# Reading a nanobody interface on a nucleotidyl transferase domain

A phenylalanine projects from a helix of the target, ringed by side chains from the nanobody's binding loops. The target is a polymerase nucleotidyl transferase domain-containing protein from Actinomycetes. Nothing here was measured: structures and outcomes alike are computed predictions.

Target sequence: MADKVTIDTKALAEACARFGVARLRVFGSVLTDHFDPYTSDIDFLVDFQAGRNDRFADFFGLQDELTRIFGRKIDLVVAESVKNPYFKSSVLRGAEDVYAA

Starting nanobody: EVQLVESGGGLVQAGGSLRLFCAASGFTLSDYVVAWLRQAPGKRREWVAYITSDGSTKYADSVRDRFTISRDNAKNTVSLQMNSLKPEDTAIYFCAAPYDFLKSGYGRRGSTAHWGQGTQVTVSS

The two are predicted to dock like this:
Amino acid sequence: MADKVTIDTKALAEACARFGVARLRVFGSVLTDHFDPYTSDIDFLVDFQAGRNDRFADFFGLQDELTRIFGRKIDLVVAESVKNPYFKSSVLRGAEDVYAA
Amino acid sequence: EVQLVESGGGLVQAGGSLRLFCAASGFTLSDYVVAWLRQAPGKRREWVAYITSDGSTKYADSVRDRFTISRDNAKNTVSLQMNSLKPEDTAIYFCAAPYDFLKSGYGRRGSTAHWGQGTQVTVSS
């Protein structure tokens, strides 16, 4: 079993605090044998804290910081926007936490 | 294949104006939020302005009342009119287009942002 991605846990926690993240999870190929540690994107599922003033500004800021932290393209999905029940069930079942406020 | 391409950058005197364009190919911008971000030398990238799919706009405090973002769905573009430019506006300007996640109805790839390569804006004193 190969370690697929090294995580700067301090930088990750600082970014999540800065942009009001309640919970950040990974899903998709990073959790599978199909992940290419040099070329694959990382899929994140984010829950923002309640009462945020500008959720798009938080989204853009977080995505930019995650790209910097991981050095690769990031797909960032907002958990509250997921309405497709089959995708929602699939993602939630396999997703792994990387930050919780 | 989806692409965003920025254009309209250049050199301008302080107090002048420029208009930037963000053009999409391979997808339709009408369901997307489009944002402009900028990165000055030695600085972190910062958000500048965005326009939602329904036309609502938001601006960073540093550019409020000087910059105007607008959408042209017929041309599949978003533009940023920049007036009263200052030397501190010097930066590479990027557009990004995530799906408008506030509309609900997310599919498999609704929140993925597409990014352009950037266009340079230089404001001389």

That phenylalanine is target F56, which shares its helix with F59 and F60. Target D54 and R55 lie just before it, and a nearby strand carries D75, V77 and V78. Numbering runs sequentially along each chain and follows no antibody scheme. Each candidate applies its swaps to the incumbent, the best nanobody so far.

## V33W, F101I and G105D

What follows from a bulkier residue in CDR1, with a ring removed and an acid added in CDR3?

Result: Predicted affinity is far lower. In the incumbent, V33 rests against target F56 and F60, binder F101 lies against target R55, F56, F59 and V78, and binder G105 grazes target K83. The candidate cannot be placed reliably, so crowding at 33 and lost packing at 101 are only possible causes.

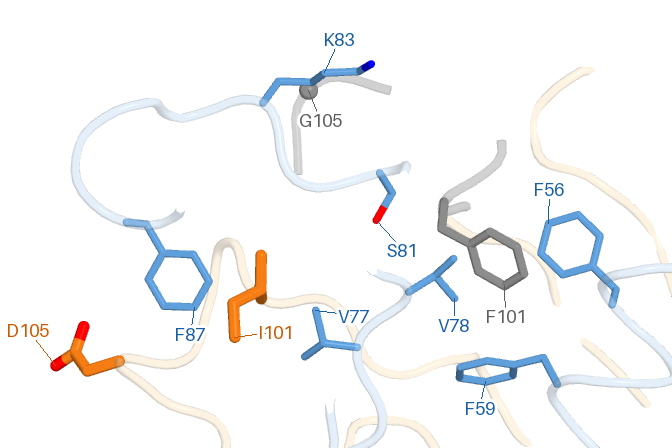
F101I and G105D on the earlier pose near target F56, F59 and K83, with old side chains gray, new ones orange and target residues blue. Dashes in these pictures mark polar contacts in a single prediction; the text follows the consensus of the predictions, so the two can differ.

## V33M, T52I and G105Q

How do methionine in CDR1, isoleucine in CDR2 and glutamine in CDR3 fare?

Result: They are expected to hurt greatly. Binder V33 and T52 both meet target F56, while binder G105 skims target K83. Larger side chains may leave the F56 ring too little room, but no dependable pose confirms this.

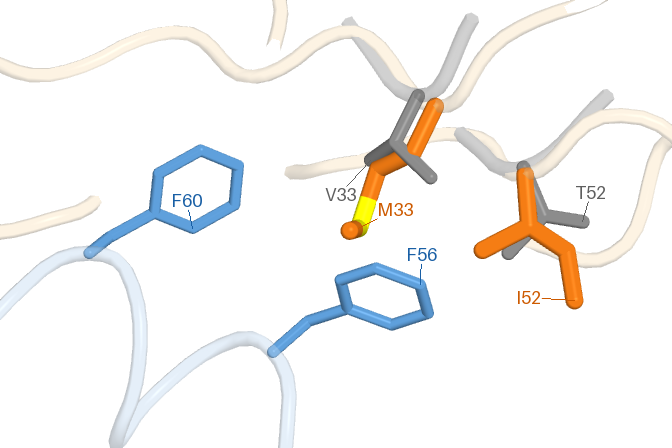
V33M and T52I on the earlier pose, beside target F56 and F60.

## F101N

What happens when this CDR3 phenylalanine becomes asparagine?

Result: The candidate is a much poorer predicted binder, with no trustworthy pose. F101 spans the target from R55, F56 and F59 on the helix to V78 on the strand. A short polar amide probably cannot fill that largely hydrophobic space, and this lone swap ties the loss to position 101.

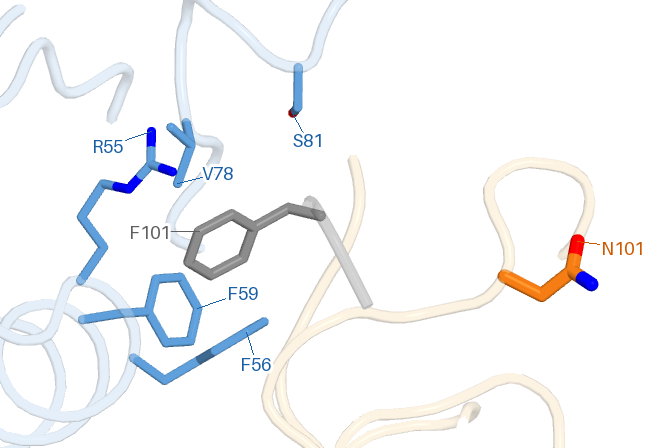
F101N on the earlier pose, among target R55, F56, F59 and V78.

## S111F

What does a ring do in place of this CDR3 serine?

Result: It is expected to reduce affinity. S111 sits against target V77. Phenylalanine suits valine chemically but may be too large for the gap, though the candidate's placement is too uncertain to tell.

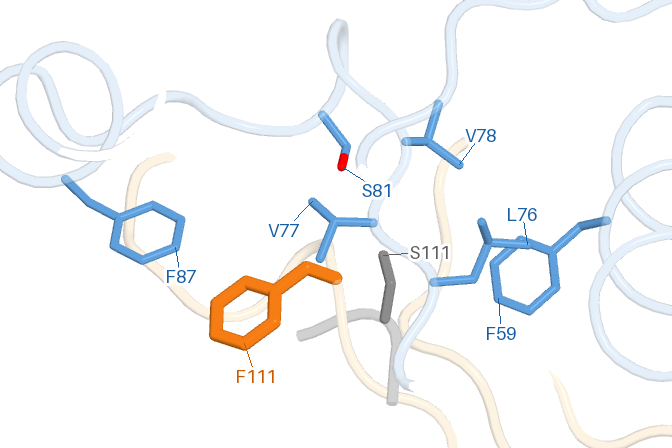
S111F near target L76, V77, V78 and F87.

## D100Y

How does exchanging a CDR3 acid for tyrosine turn out?

Result: The predicted effect is strongly negative. D100 only brushes target F56, and the tyrosine version has no reliable pose. The contacts do not explain the loss; perhaps the aspartate helps shape the loop that presents binder F101.

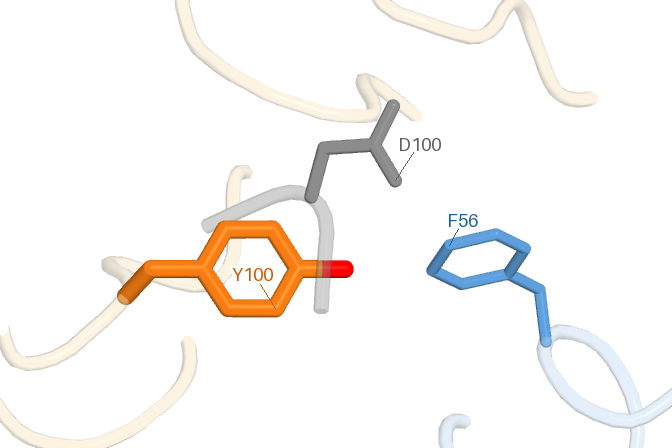
D100Y on the earlier pose, beside target F56.

## K58N, G105W and Y106V

What if CDR2 gives up a charge while CDR3 takes tryptophan and valine?

Result: Predicted affinity is much lower, and the starting design remains the incumbent. Its K58 forms a salt bridge with target D54, its Y106 lies on target V77, S81 and V82, and its G105 hardly reaches target K83. Losing the charge or the tyrosine ring could matter, but without a credible pose or separate swaps the cause stays open.

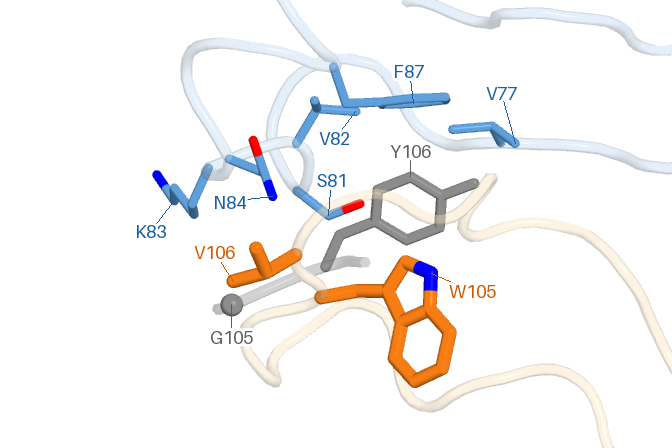
Y106V and G105W on the earlier pose, near target V77, S81, V82 and K83.

## P98V

What comes of replacing this CDR3 proline with valine?

Result: The swap is expected to help, and the candidate becomes the incumbent. V98 meets target F59 and F60 as proline did. Binder A96 and A113 now also reach target F60, and binder T112 hydrogen-bonds to target Q63, while binder Y50 and F101 lose touch with target F60 and R55, respectively. Releasing proline's backbone constraint may let CDR3 settle around the helix while keeping a compact hydrophobic side chain.

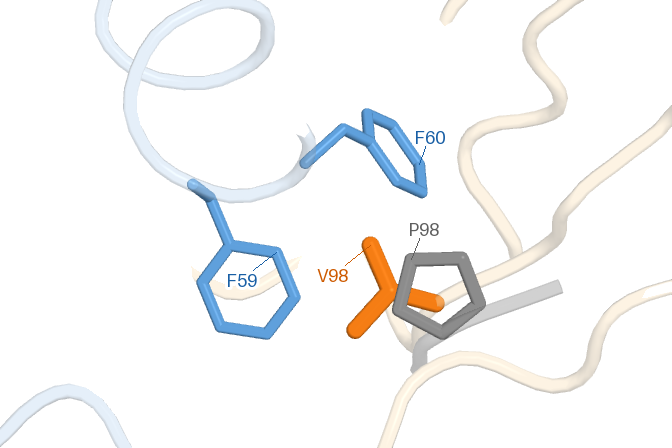
P98V beside target F59 and F60.

## T112W and A113L

How do larger hydrophobic residues behave late in CDR3?

Result: Predicted affinity is about the same, so the incumbent stays. T112 hydrogen-bonds to target Q63 and the I74 backbone and touches D75, whereas tryptophan finds no lasting partner. Binder L113 keeps alanine's contact with target F60 and adds Q63, which loses its hydrogen bond to binder W115. New packing may offset the lost polar contacts.

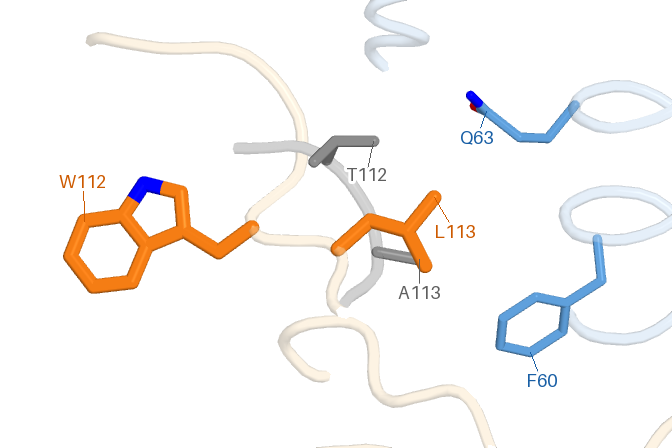
T112W and A113L near target F60 and Q63, with the old binder laid onto the new pose.

## Y50F and L102V

What is the effect of removing a CDR2 hydroxyl and shortening a CDR3 leucine?

Result: This is a poorer predicted binder. Both positions still touch target F56, but phenylalanine cannot make tyrosine's hydrogen bond to target D54. The bond from binder W115 to target Q63 also disappears. Either loss may contribute, and neither swap can be singled out.

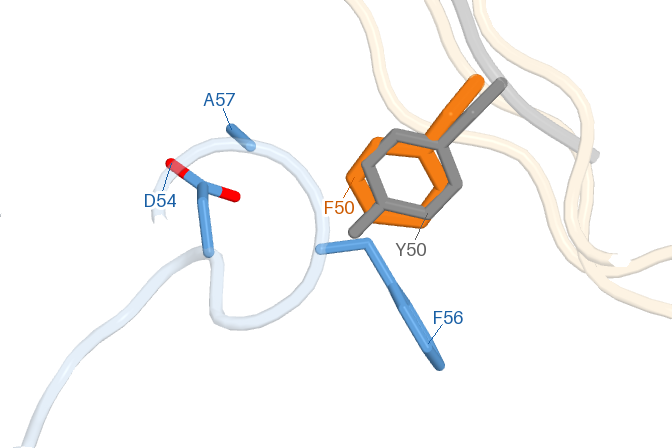
Y50F beside target D54, F56 and A57.

## Y50A and G110R

What does alanine in CDR2 do alongside arginine in CDR3?

Result: Predicted affinity is higher, and both swaps pass into the incumbent. A50 still touches target F56 but gives up the hydrogen bond to D54. Binder R110 has no stable partner, where glycine grazed target V77 and F87. The benefit may be indirect: binder Y106 gains contact with target V77 and a hydrogen bond to the V78 backbone, and binder L37 reaches target F60, although binder L102 and T112 shed contacts.

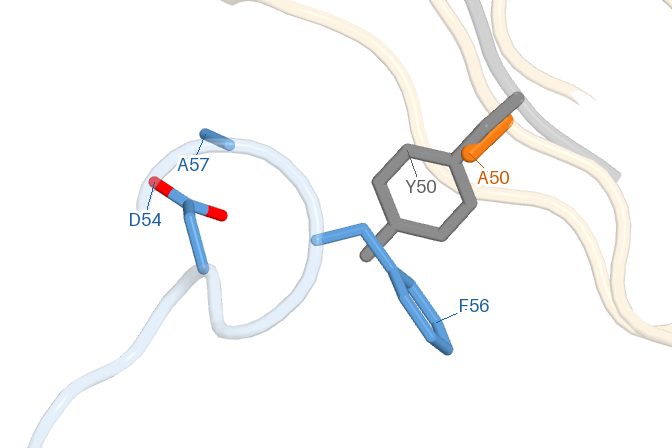
Y50A beside target D54, F56 and A57.

## L102D, S104G and G107D

How does CDR3 respond to a pair of acids and a glycine?

Result: The combination is expected to reduce affinity. D102 forms a salt bridge with target R55, which leucine only brushed. Binder position 104 stays free of the target, and 107 loses a faint touch on target V82. Meanwhile binder F101 and Y106 both let go of target V78, backbone hydrogen bond included, which may outweigh the new charge pair.

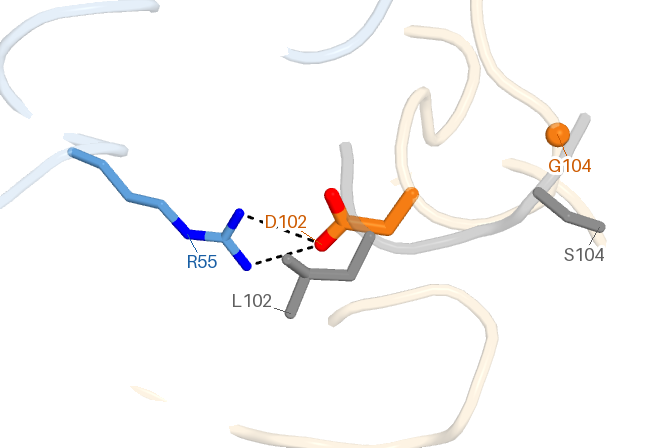
L102D and S104G, shown with target R55.

## V98Y and A113M

What happens with larger side chains near both ends of CDR3?

Result: The predicted effect is large and negative. Y98 meets target F59 and F60 as valine did, and binder M113 adds those rings to alanine's contact with target Q63. However, the nanobody shifts, and its T52, A96 and F101 part from target F56, F60 and F59, respectively. The added bulk probably pries apart an already close fit.

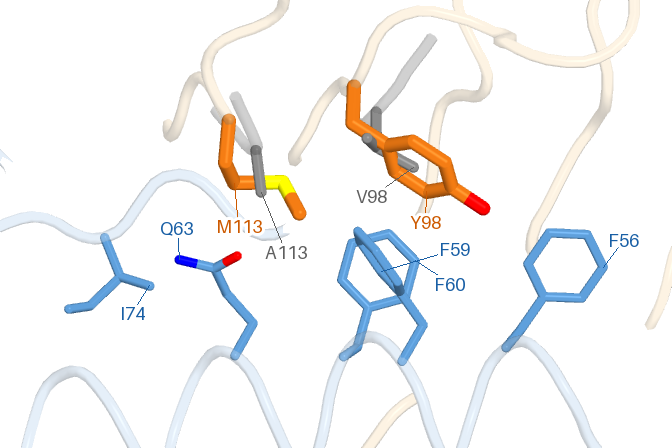
V98Y and A113M near target F56, F59, F60 and Q63.

## V33F and T112Q

How do phenylalanine in CDR1 and glutamine in CDR3 perform together?

Result: They are expected to hurt severely. In the incumbent, V33 touches target F56, while binder T112 rests on target K73 and hydrogen-bonds to D75. No convincing pose emerges for the candidate. Crowding at 33 is again plausible, though the glutamine may share responsibility.

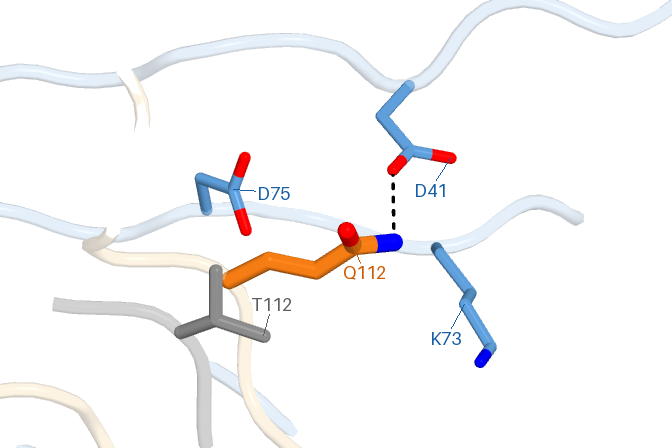
T112Q near target D41, K73 and D75.

## L102D

What does this CDR3 aspartate do alone?

Result: Predicted affinity is far lower. Like leucine, D102 merely grazes target R55, and this time no salt bridge forms. Binder R110 pairs with target D75, but binder Y106 loses its packing on target V77 and V78 and its backbone hydrogen bond. An unpaired charge and a loosened hold on the strand could account for the drop.

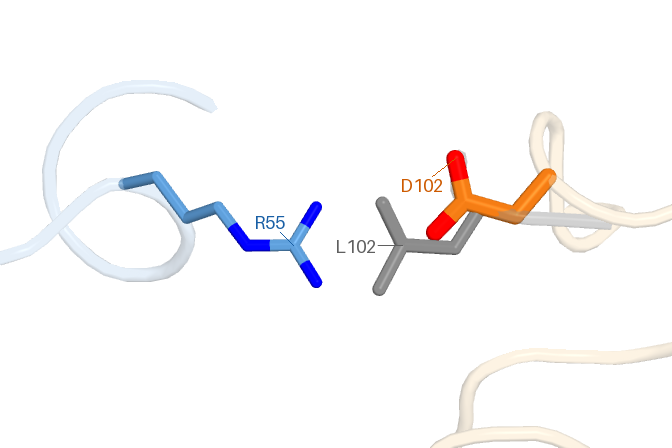
L102D beside target R55.

## S104G

What does this CDR3 glycine do alone?

Result: It is expected to hurt. Neither serine nor glycine holds a contact with the target, yet binder Y106 releases target V78 and binder R108 leaves target F87, while binder V33 gains target F60. Glycine's flexibility may unsettle the stretch of loop facing the strand.

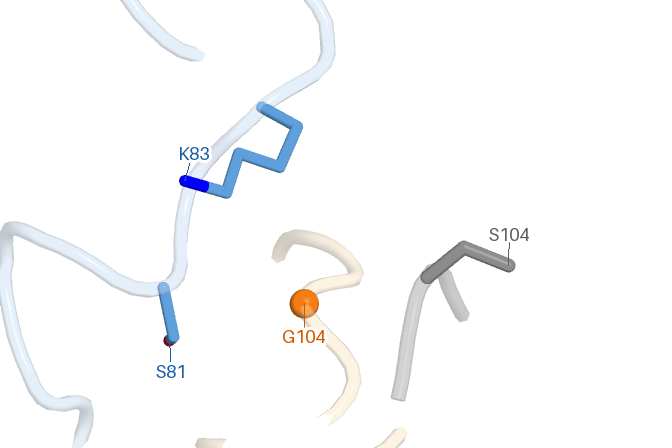
S104G, shown with target S81 and K83.

## A50Y, L102D and G107D

What follows when tyrosine returns to CDR2 and a pair of acids enters CDR3?

Result: This is a far better predicted binder, and it becomes the incumbent. Y50 covers target D54, F56 and A57, where alanine reached only F56. Binder D102 turns a glancing contact with target R55 into a salt bridge, while binder D107, like glycine, just skims target V82.

The backbone of binder F101 gains a hydrogen bond to target S81. Binder A113 leaves target Q63 and binder Y106 leaves target V77, but the hold on target V78 survives, unlike in the earlier L102D candidates. The salt bridge may pay off only while that hold lasts, and the credit belongs to the combination.

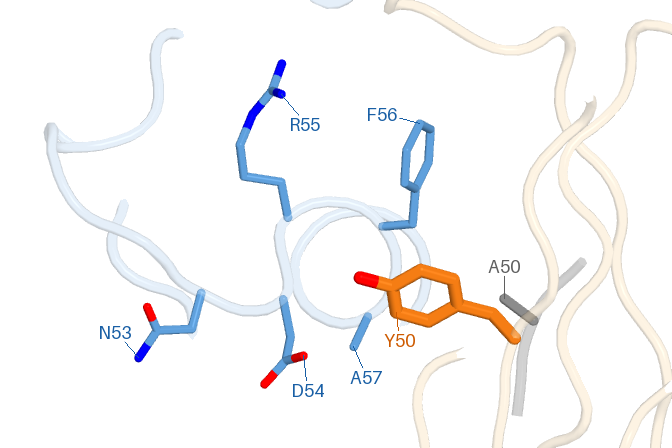
A50Y beside target D54, R55, F56 and A57.

## R108W

How does tryptophan compare with this CDR3 arginine?

Result: The predicted effect is roughly neutral, and the incumbent is kept. R108 lies against target F27 and F87 and forms salt bridges with D43 and D75. Tryptophan keeps target F87 and trades the rest for V77, V82 and N84. Its broad ring may recover about as much as the lost charge pairs supplied.

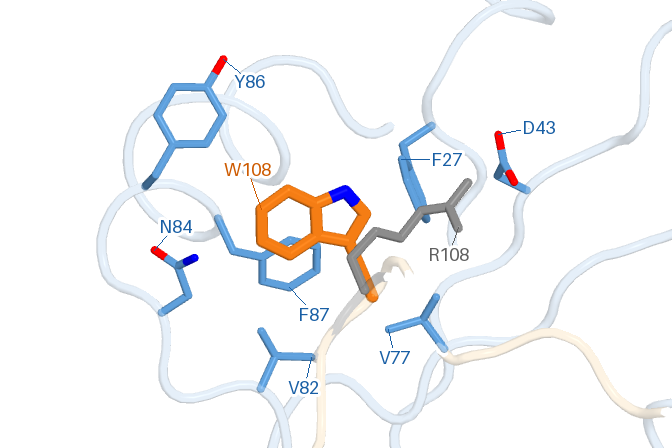
R108W among target F27, D43, V77, V82, N84 and F87.

## V33I, F101I and R108M

What do isoleucines in CDR1 and CDR3 bring, together with a CDR3 methionine?

Result: They are expected to reduce affinity sharply, and the pose is unreliable. The swaps enlarge a neighbour of target F56, remove the ring linking target F56, F59 and V78, and erase the charge paired with target D43 and D75. Given F101N, the missing ring is a likely contributor.

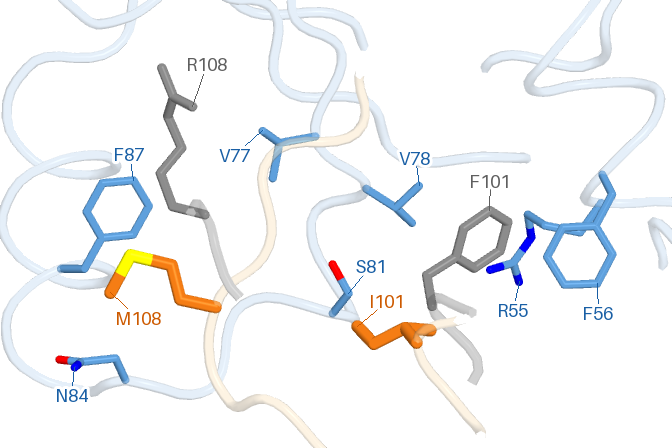
F101I and R108M near target F56, V77, V78 and F87.

## Y50V and A97M

What comes of valine in CDR2 and methionine early in CDR3?

Result: Predicted affinity is much lower. Where Y50 lay against target D54, F56 and A57, valine scarcely reaches D54 and F56. Binder M97, like alanine, only brushes target F60. Binder K58 loses its salt bridge to target D54, and binder L37 and R45 lose packing on the helix. Since alanine was tolerated at 50 earlier, small size alone is a doubtful explanation; valine's branching or methionine's bulk may matter.

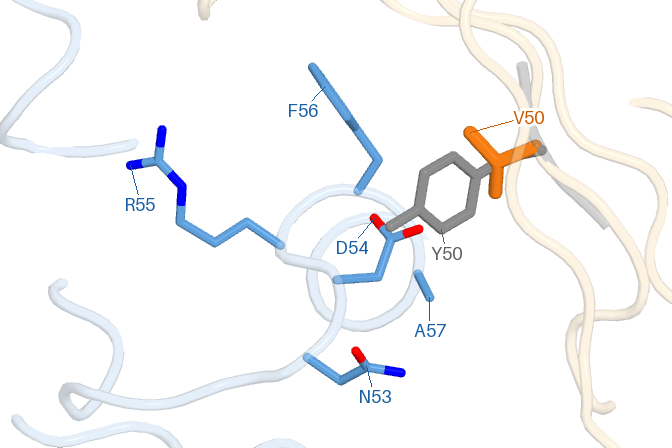
Y50V beside target D54, F56 and A57.

## The resulting design

The best predicted binder is the candidate made by A50Y, L102D and G107D. It differs from the start by P98V, L102D, G107D and G110R, with tyrosine back at 50, and its predicted affinity is far higher.

Final nanobody: EVQLVESGGGLVQAGGSLRLFCAASGFTLSDYVVAWLRQAPGKRREWVAYITSDGSTKYADSVRDRFTISRDNAKNTVSLQMNSLKPEDTAIYFCAAVYDFDKSGYDRRRSTAHWGQGTQVTVSS

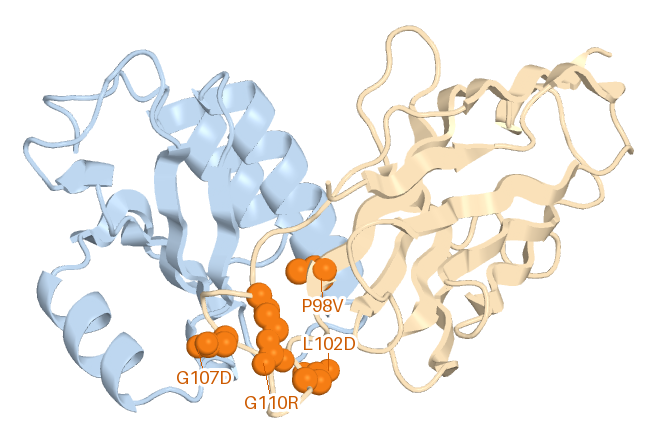
The whole complex, with the target pale blue, the binder pale orange and side chains that differ from the start as orange spheres.

## What this target wants from a binder

The predictions favor compact side chains around target F56, F59 and F60, such as binder V33, T52, A96 and V98, with the aromatic F101 reaching from the helix to the strand. They also favor tyrosine at binder 106, hydrogen-bonded to the backbone of target V78, and in the best combination tyrosine at binder 50.

Around this core, the favored design matches charges: binder K58 with target D54, binder R45 with target D64, and binder R108 with target D43 and D75, although tryptophan serves about as well at 108. Aspartate at binder 102 can pair with target R55, but is favored only alongside binder Y50 and D107.

The predictions argue against removing the ring at binder 101, placing a large aromatic at 100 or 111, or putting glycine at 104. Extra bulk at 33, or at 98 and 113 together, also looks unfavorable, though that evidence comes only from combined swaps. A new contact is expected to help most when the existing hold on both helix and strand is preserved.